# Reading a minibinder's interface with lymphocyte antigen 86

On the surface of human lymphocyte antigen 86, an exposed strand offers backbone hydrogen bonds beside a patch of aromatic, leucine and proline side chains. A 64-residue minibinder covers this area, chiefly with its first helix and fourth strand. All structures and binding effects here are computed, and none is measured.

Target sequence: GGGGKAWPTHVVCSDSGLEVLYQSCDPLQDFGFSVEKCSKQLKSNINIRFGIILREDIKELFLDLALMSQGSSVLNFSYPICEAALPKFSFCGRRKGEQIYYAGPVNNPEFTIPQGEYQVLLELYTEKRSTVACANATIMCS

Starting binder: AIRLFLDFFKNYDYEVVEDEDGIFVYIYLPDGDDYYEAQLIPDEDAEDEDDDDYGGFEIRYRRR

A model of the two together, with the target as the first chain:
């Protein structure tokens, strides 16, 4: 866990010309995240592992992703993870105090990550705008 | 930022539409009716007005 300043930086990828690091930006908790395979040529439906403790019910859950390069915004992406009428994942609908641990694929498109250094801000939040998880990530692709 | 954004999607079919409402890029996903709608956001608060930088694209997932 974090000390008196900030949560530790975690390594997701460190091989084959791709470095991915993240740090929780949620002041209340750190969290675990990993991917099965690291590649600059990101395949669709990659397998991940993700673990967090809920502080709110998740009737609906949204992902906001902001990608920046050299201090300038490149893209902002918003995606509904859990919808009330279409729960895509087994953890959708879980309650405050429960632990989520997910191991499996996500619905990502294929990308080839261009060479460069990128900063990514990710936030998962509920329909009440309560933060479930927050991550600052750095991607270095050589 | 516009060139870098398009590099992420260079292997996709996309369509650029410019009209009085702004610049939009429609990125068509394979094997389906789904697409991304990306709207270019002008960076009106840029400190250096000589830069023609933009605030990036705001992307929404759409079903046809």
């Amino acid at each position: 866990g974090g000390g008196g300043k900030a949560w530790p930086t975690h390594v997701v990828c460190s091989d084959s010309g791709l470095e991915v690091l993240y740090q929780s930006c949620d002041p209340l908790q750190d969290f675990g995240f990993s991917v099965e395979k690291c590649s600059k040529q990101l395949k669709s439906n990659i397998n991940i592992r993700f673990g967090i403790i809920l502080r709110e019910d998740i009737k609906e859950l949204f992902l906001d992703l902001a990608l920046m390069s050299q201090g300038s915004s490149v893209l902002n992406f918003s995606y509904p993870i859990c919808e009330a009428a279409l729960p895509k994942f087994s953890f959708c609908g879980r309650r405050k105090g429960e632990q989520i641990y997910y191991a499996g694929p996500v619905n990502n498109p294929e990308f080839t990550i261009p060479q460069g250094e990128y900063q990514v801000l990710l936030e998962l939040y509920t329909e009440k705008r309560s933060t479930v998880a927050c991550a600052n990530a750095t991607i270095m692709c050589s | 930022a516009i060139r870098l954004f398009l590099d992420f999607f260079k292997n996709y079919d996309y369509e650029v539409v410019e009209d009085e409402d702004g610049i939009f890029v429609y990125i068509y996903l394979p094997d389906g009716d789904d697409y991304y709608e990306a709207q270019l956001i002008p960076d009106e608060d840029a400190e250096d007005e000589d830069d023609d930088d933009y605030g990036g694209f705001e992307i929404r997932y759409r079903r046809r």

Each trial makes replacements in the parent sequence, meaning the best design so far, and only an improvement is carried forward. Target residues are identified as such, and all others belong to the binder.

## F8Y, F57I, I59F and Y61M

Q: Helix residue Phe8 nestles among target Leu67, Phe111, Pro114 and Tyr118, while Phe57, Ile59 and Tyr61 follow the target strand from Val74 to Tyr79. Does replacing them compromise predicted binding?

A: Yes, it does, and no reliable binding position emerges. With both main contact surfaces altered, the cause is unclear.

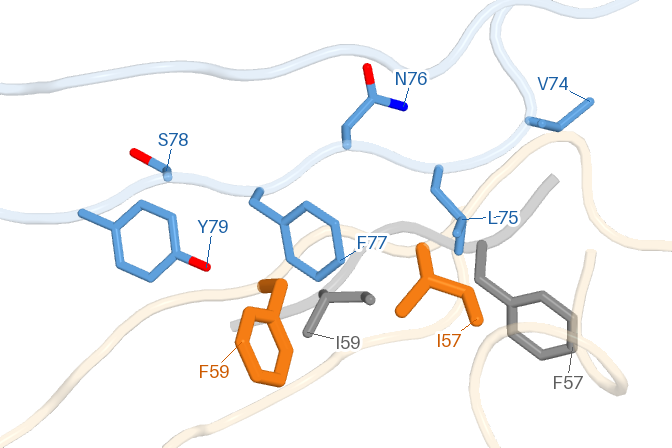
I59F and F57I beside target Val74 to Tyr79, with old side chains gray, new ones orange and target residues blue. Here and below, any dashes link polar atoms that lie close in one sampled model; only those that persist from model to model count as bonds in the text.

## A1M and I59Q

Q: Ala1 grazes target Ser73 and Val74, and Ile59 rests against target Leu75 and Phe77. True or false: this variant is predicted to outperform the parent sequence?

A: False, it is expected to underperform, and its placement is uncertain. Polar glutamine may suit those greasy neighbors poorly.

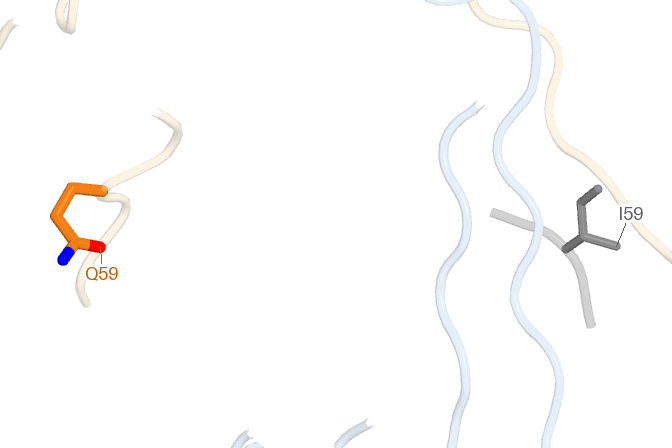
I59Q, with the old binder laid onto the new pose.

## L4R, D31N and Y36F

Q: Helix residue Leu4 touches target Val74, Pro114 and Tyr118. Loop residue Asp31 lacks a steady partner, and third-strand Tyr36 meets target Phe77 and Pro109. Are these replacements harmful or helpful?

A: Harmful, the prediction suggests. Without a dependable complex, contacts cannot explain why.

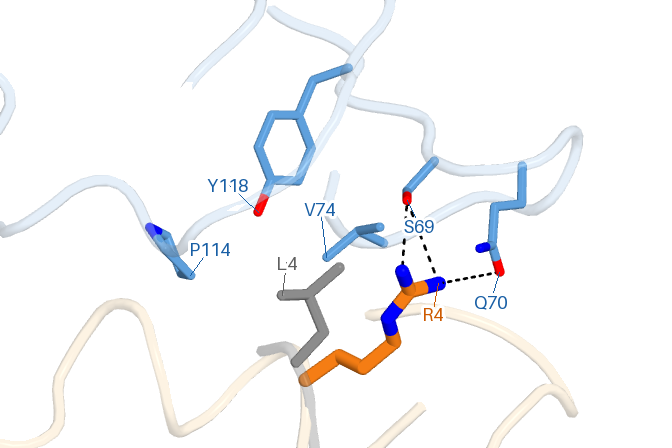
L4R near target Val74, Pro114 and Tyr118.

## D7M, G56D and I59Q

Q: Helix residue Asp7 brushes target Thr112 and Pro114. On the strand, Gly56 skims target Ser73 and Val74, and Ile59 covers target Leu75 and Phe77. Is this variant a stronger predicted binder?

A: No, it is predicted to be weaker, with no settled position. Glutamine at 59 is again a suspect.

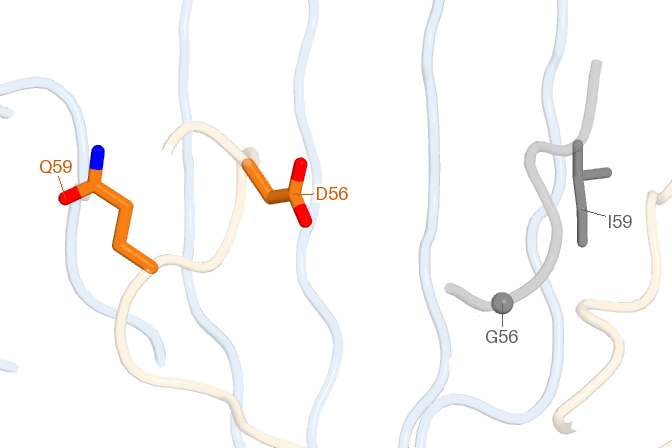
I59Q and G56D, with the old binder overlaid on the new pose.

## F8Y, D53Y and E58F

Q: Phe8 occupies the hydrophobic patch, loop residue Asp53 has no lasting contact, and strand residue Glu58 just reaches target Asn76. Do these replacements compromise modelled binding?

A: Yes, and the docking becomes uncertain. Burying tyrosine's hydroxyl at position 8 could be costly.

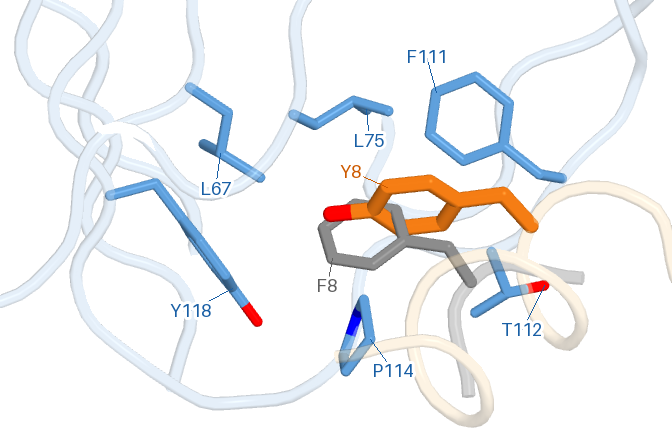
F8Y among target Leu67, Phe111, Pro114 and Tyr118.

## F8T, Y12R and I59Y

Q: Phe8 and Ile59 supply nonpolar contacts, while loop residue Tyr12 hydrogen-bonds to the backbone of target Glu110. True or false: this variant would beat the parent sequence in predicted binding?

A: False, it falls short and has no trustworthy placement. Threonine may be too small and polar to stand in for Phe8.

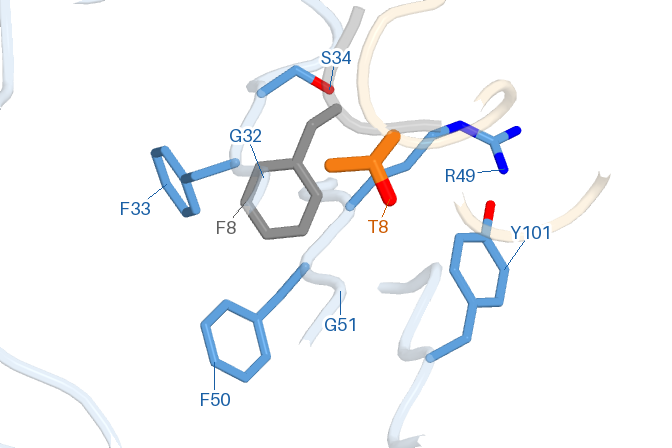
F8T near target Phe33, Phe50 and Tyr101, with the old binder laid onto the new pose.

## F9N and D53L

Q: Helix residue Phe9 leans on target Phe111, while Asp53 has no regular partner. Is this pair harmful or helpful?

A: Harmful, by prediction, and the complex is poorly defined. Losing the contact between aromatic rings is a plausible cause.

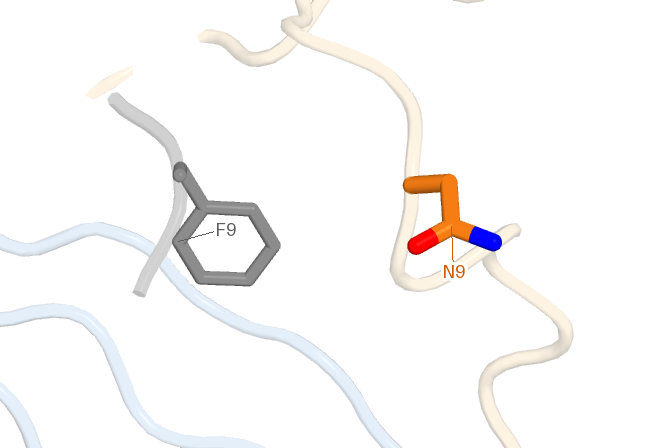
F9N, with the old binder superimposed on the new pose.

## F5A and G55H

Q: Helix residue Phe5 covers target Leu75, and the backbone of Gly55 hydrogen-bonds to target Ser73. Is this variant expected to bind more strongly?

A: No, it is expected to bind more weakly, with its position in doubt. Alanine may leave a gap, or histidine may crowd the strand.

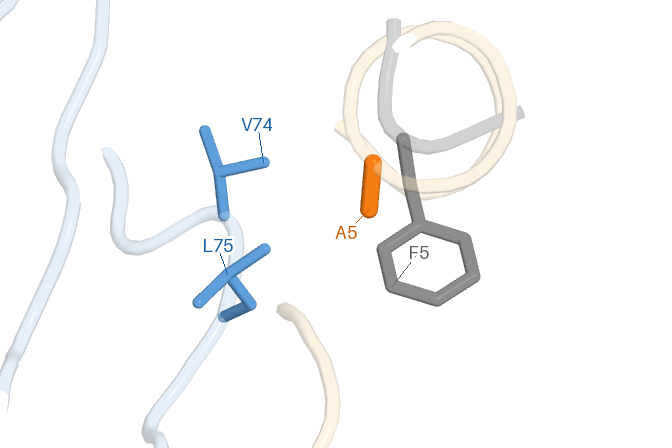
F5A beside target Val74 and Leu75.

## F8M, Y54S and Y61K

Q: Phe8 fills the hydrophobic patch, loop residue Tyr54 grazes target Ser73, and Tyr61 lies against target Tyr79. Do these replacements compromise predicted binding?

A: No, the variant roughly matches the parent sequence, which stays. Met8 contacts target Leu67, Leu75, Phe111 and Pro114, suggesting that a flexible nonpolar chain can substitute for the ring. Lys61 only brushes the target, while Gly56 gains backbone pairing with target Ser73.

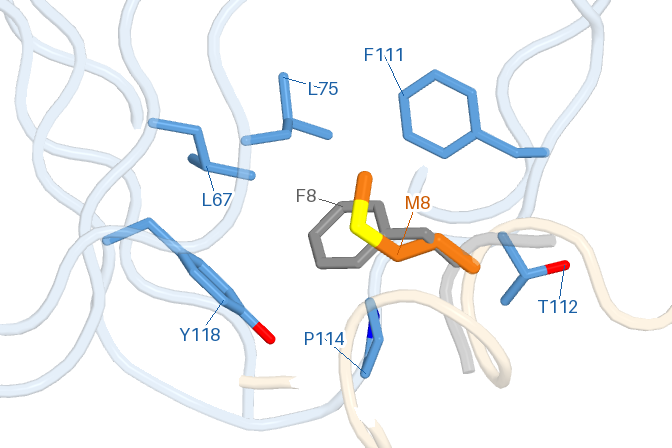
F8M among target Leu67, Leu75, Phe111 and Pro114.

## D53Y, G56E, E58F and I59L

Q: Asp53, Gly56 and Glu58 make little or no contact, whereas Ile59 meets target Leu75, Asn76 and Phe77. True or false: this variant is computed to outperform the parent sequence?

A: False, it does worse. No convincing complex is available to show which replacement matters.

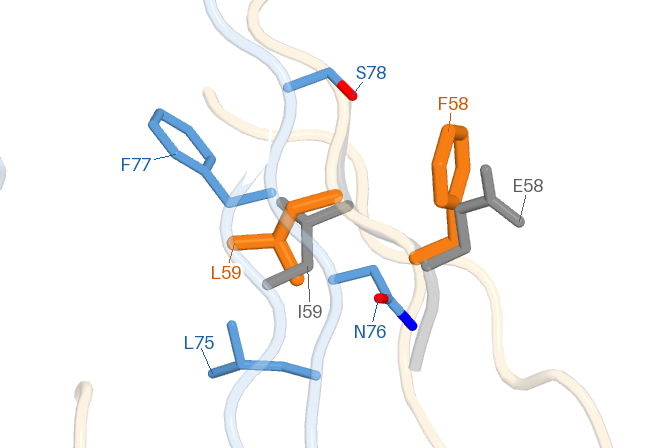
I59L and E58F along target Leu75 to Ser78.

## G56Y and I59V

Q: Gly56 skims target Ser73 and Val74. Ile59 touches target Leu75 and Phe77 and pairs backbones with target Asn76. Are these replacements harmful or helpful?

A: Helpful, by a large predicted margin, and both enter the parent sequence. Tyr56 lies across target Ser73, Val74 and Asn76. Val59 still touches target Phe77 and extends the backbone pairing to target Ser78. Glu58 gains a hydrogen bond to target Asn76, while Gly55 loses its bond to target Ser73. The added ring and longer pairing probably secure the strand, though their shares cannot be separated.

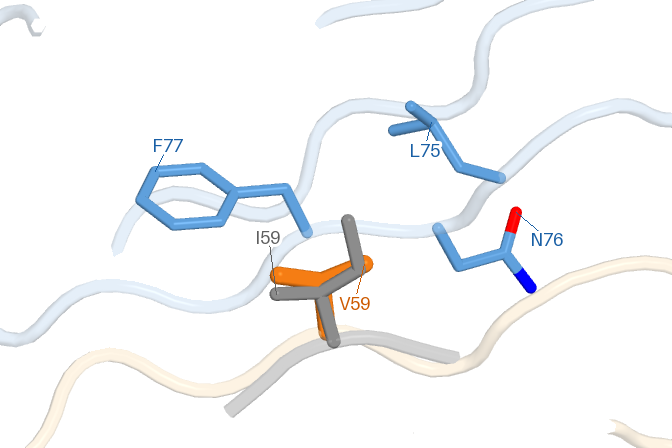
I59V beside target Leu75, Asn76 and Phe77.

## A1M, Y36V, F57W and Y61T

Q: Ala1 makes only glancing contact, and Phe57 pairs backbones with target Val74 and Asn76. Tyr36 and Tyr61 together cover target Phe77, Tyr79 and Pro109. Is this variant a stronger predicted binder?

A: No, it is predicted to be far weaker and cannot be placed reliably. Removing rings at 36 and 61 may strip away useful packing, and tryptophan may be too bulky.

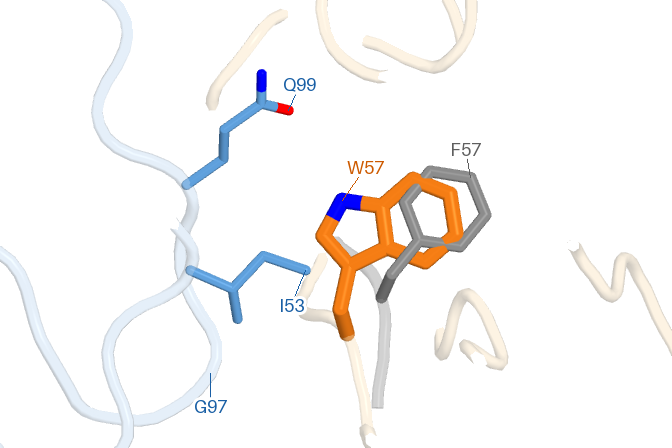
F57W near target Ile53, Gly97 and Gln99, with the old binder laid onto the new pose.

## N11Y, Y36I, V59Q and Y61M

Q: Loop residue Asn11 has no steady contact, while Tyr36, Val59 and Tyr61 converge on target Phe77. Does replacing them compromise computed binding?

A: Yes, severely, leaving the arrangement uncertain. Disrupting the nonpolar cluster around target Phe77 is a likely explanation.

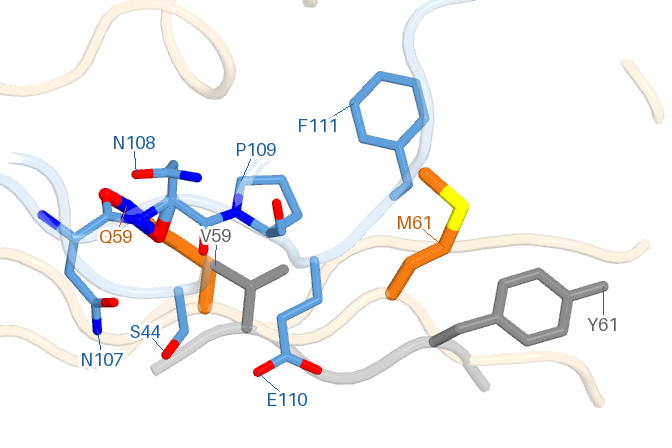
V59Q and Y61M near target Ser44 and Asn107 to Phe111, with the old binder overlaid on the new pose.

## L4R, Y12A and D34E

Q: Leu4 touches target Val74, Pro114 and Tyr118, Tyr12 holds target Glu110, and third-strand Asp34 lacks a stable partner. True or false: this variant is predicted to outperform the parent sequence?

A: True, by a wide margin, and all three replacements carry forward. Arg4 hydrogen-bonds to target Ser72 and the backbone of target Ser73 while still touching target Val74. Glu34 hydrogen-bonds to target Asn107. Ala12 gives up tyrosine's bond, but Phe8 gains backbone pairing with target Thr112 as it leaves target Phe111.

Longer side chains appear to reach polar partners at the rim. Since L4R also occurs in an earlier losing variant, its companions evidently matter.

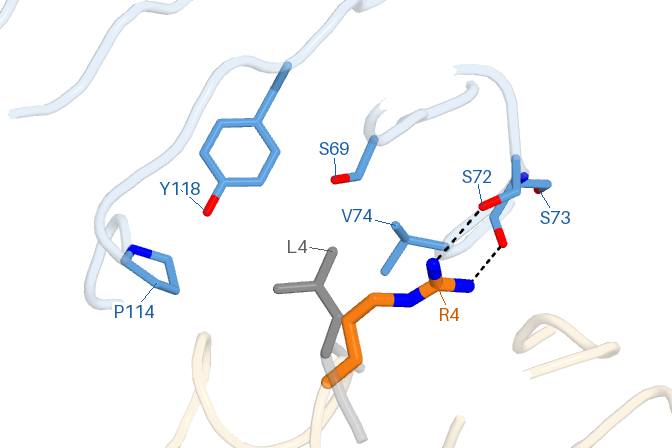
L4R beside target Ser72, Ser73 and Val74.

## D7Q, L29F, Y36F and Y54N

Q: Asp7 and Tyr54 contribute little contact, and loop residue Leu29 meets target Asn108 and Pro109. Tyr36 now also hydrogen-bonds to the backbone of target Asn107. Are these replacements harmful or helpful?

A: Neither, by prediction, so the parent sequence stays. Phe36 keeps its packing but loses that bond, while Phe29 and Asp31 reach target Asn107. The gains and losses may cancel.

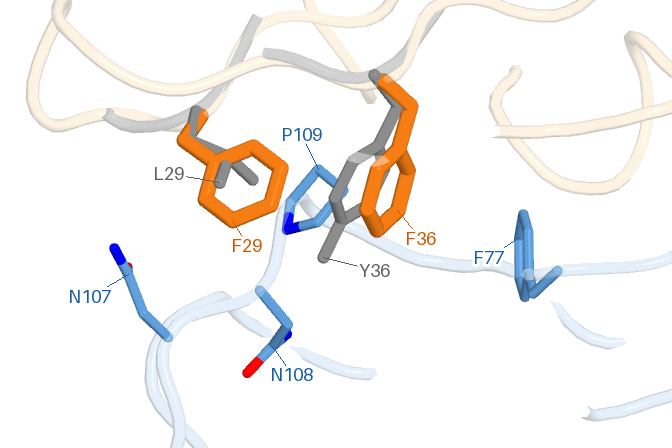
L29F and Y36F near target Phe77 and Asn107 to Pro109.

## D7Q, L29F, D31N and Y36F

Q: Asp7 brushes target Thr112 and Pro114, Leu29 and Tyr36 share target Pro109, and Asp31 has no consistent partner. Is this variant a stronger modelled binder?

A: No, it is predicted to bind about as well and is set aside. Phe29 again reaches target Asn107, but positions 34 and 36 lose their hydrogen bonds there, possibly offsetting the extra packing.

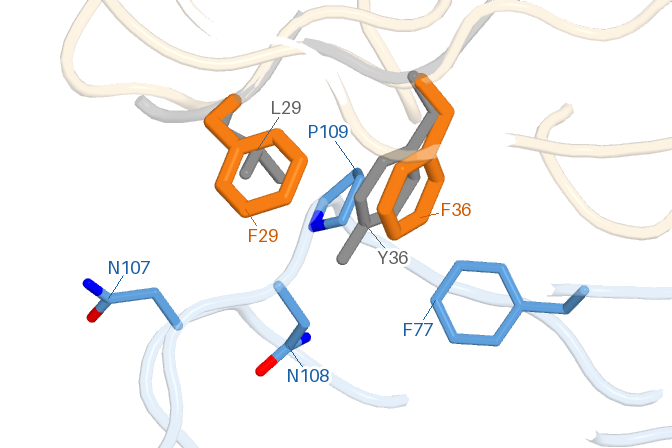
L29F and Y36F beside target Phe77, Asn107, Asn108 and Pro109.

## D7Q, D31N, D33I and Y36F

Q: Asp7 grazes the target, loop residues Asp31 and Asp33 lack steady contacts, and Tyr36 engages target Phe77, Asn107 and Pro109. Do these replacements compromise predicted binding?

A: No, they improve it slightly, and all four are kept. Phe36 loses the hydrogen bond but adds target Tyr79, and Phe8 regains target Phe111. Gln7, Asn31 and Ile33 remain largely unengaged, so contacts leave their role unexplained.

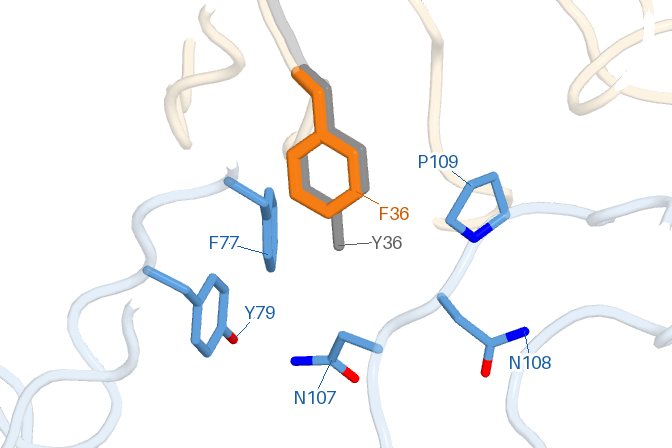
Y36F among target Phe77, Tyr79 and Pro109.

## P30D and V59L

Q: Loop residue Pro30 rests on target Ser44. Val59 touches target Phe77 and pairs with target Asn76 and Ser78. True or false: this variant is expected to outperform the parent sequence?

A: False, the two roughly tie, and the parent sequence stands. Asp30 hydrogen-bonds to target Ser44 and Asn45, and Leu59 preserves valine's contacts. Tyr61 loses backbone pairing with target Ser78, perhaps balancing the gain.

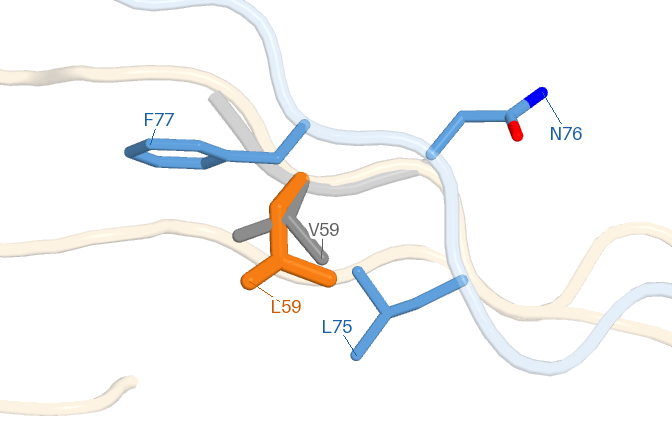
V59L beside target Leu75, Asn76 and Phe77.

## F8W, K10E and E34D

Q: Phe8 sits in the hydrophobic patch, loop residue Lys10 leans on target Thr112, and Glu34 now only skims target Tyr79, Lys88 and Asn107. Are these replacements harmful or helpful?

A: Harmful, according to the prediction. Trp8 reaches target Ile113 but loses target Val74 and Phe111, while Glu10 and Asp34 make only faint contact. The larger ring may fit less well, though it is not tested alone.

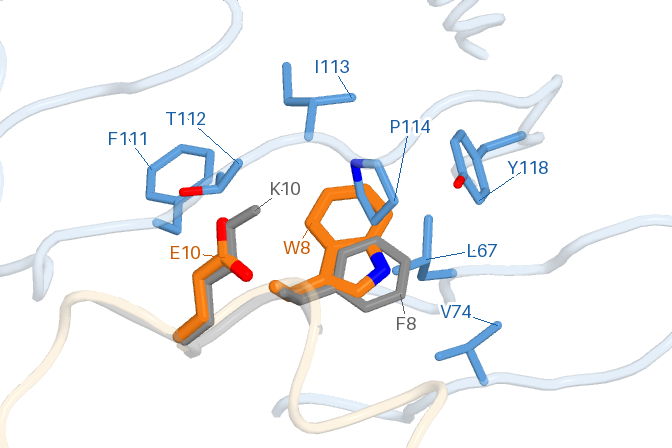
F8W and K10E near target Leu67, Phe111, Thr112 and Pro114.

## The resulting design and what the target wants

The best design combines L4R, D7Q, Y12A, D31N, D33I, D34E, Y36F, G56Y and I59V. It is predicted to bind far better than the start, with a confidently modelled interface.

Final binder: AIRRFLQFFKNADYEVVEDEDGIFVYIYLPNGIEYFEAQLIPDEDAEDEDDDDYGYFEVRYRRR

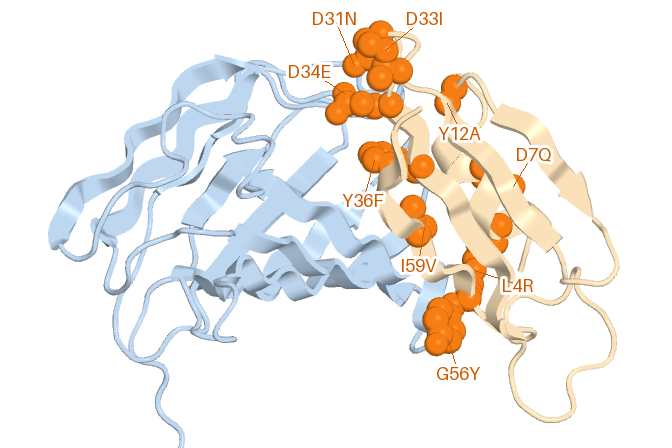
The final complex, with the target pale blue, the binder pale orange and side chains that differ from the start as orange spheres.

The predictions favor a binder strand whose positions 57, 59 and 61 pair backbones with target Val74, Asn76 and Ser78. Tyrosine at 56 together with valine at 59 serves this strand well, and leucine at 59 can be tolerated. Aromatic rings at 36 and 61 cover the area around target Phe77 and Tyr79.

On the helix, they favor phenylalanines at 5, 8 and 9 against the hydrophobic patch, with methionine a possible alternative at 8. At the rim, arginine at 4 reaches the target's serines and does well alongside Ala12 and Glu34.

The predictions argue against glutamine or aromatic rings at 59, against tyrosine, threonine or tryptophan at 8, and against removing the rings at 5, 9 or 36. Each of these warnings comes from combined replacements, so each remains an inference.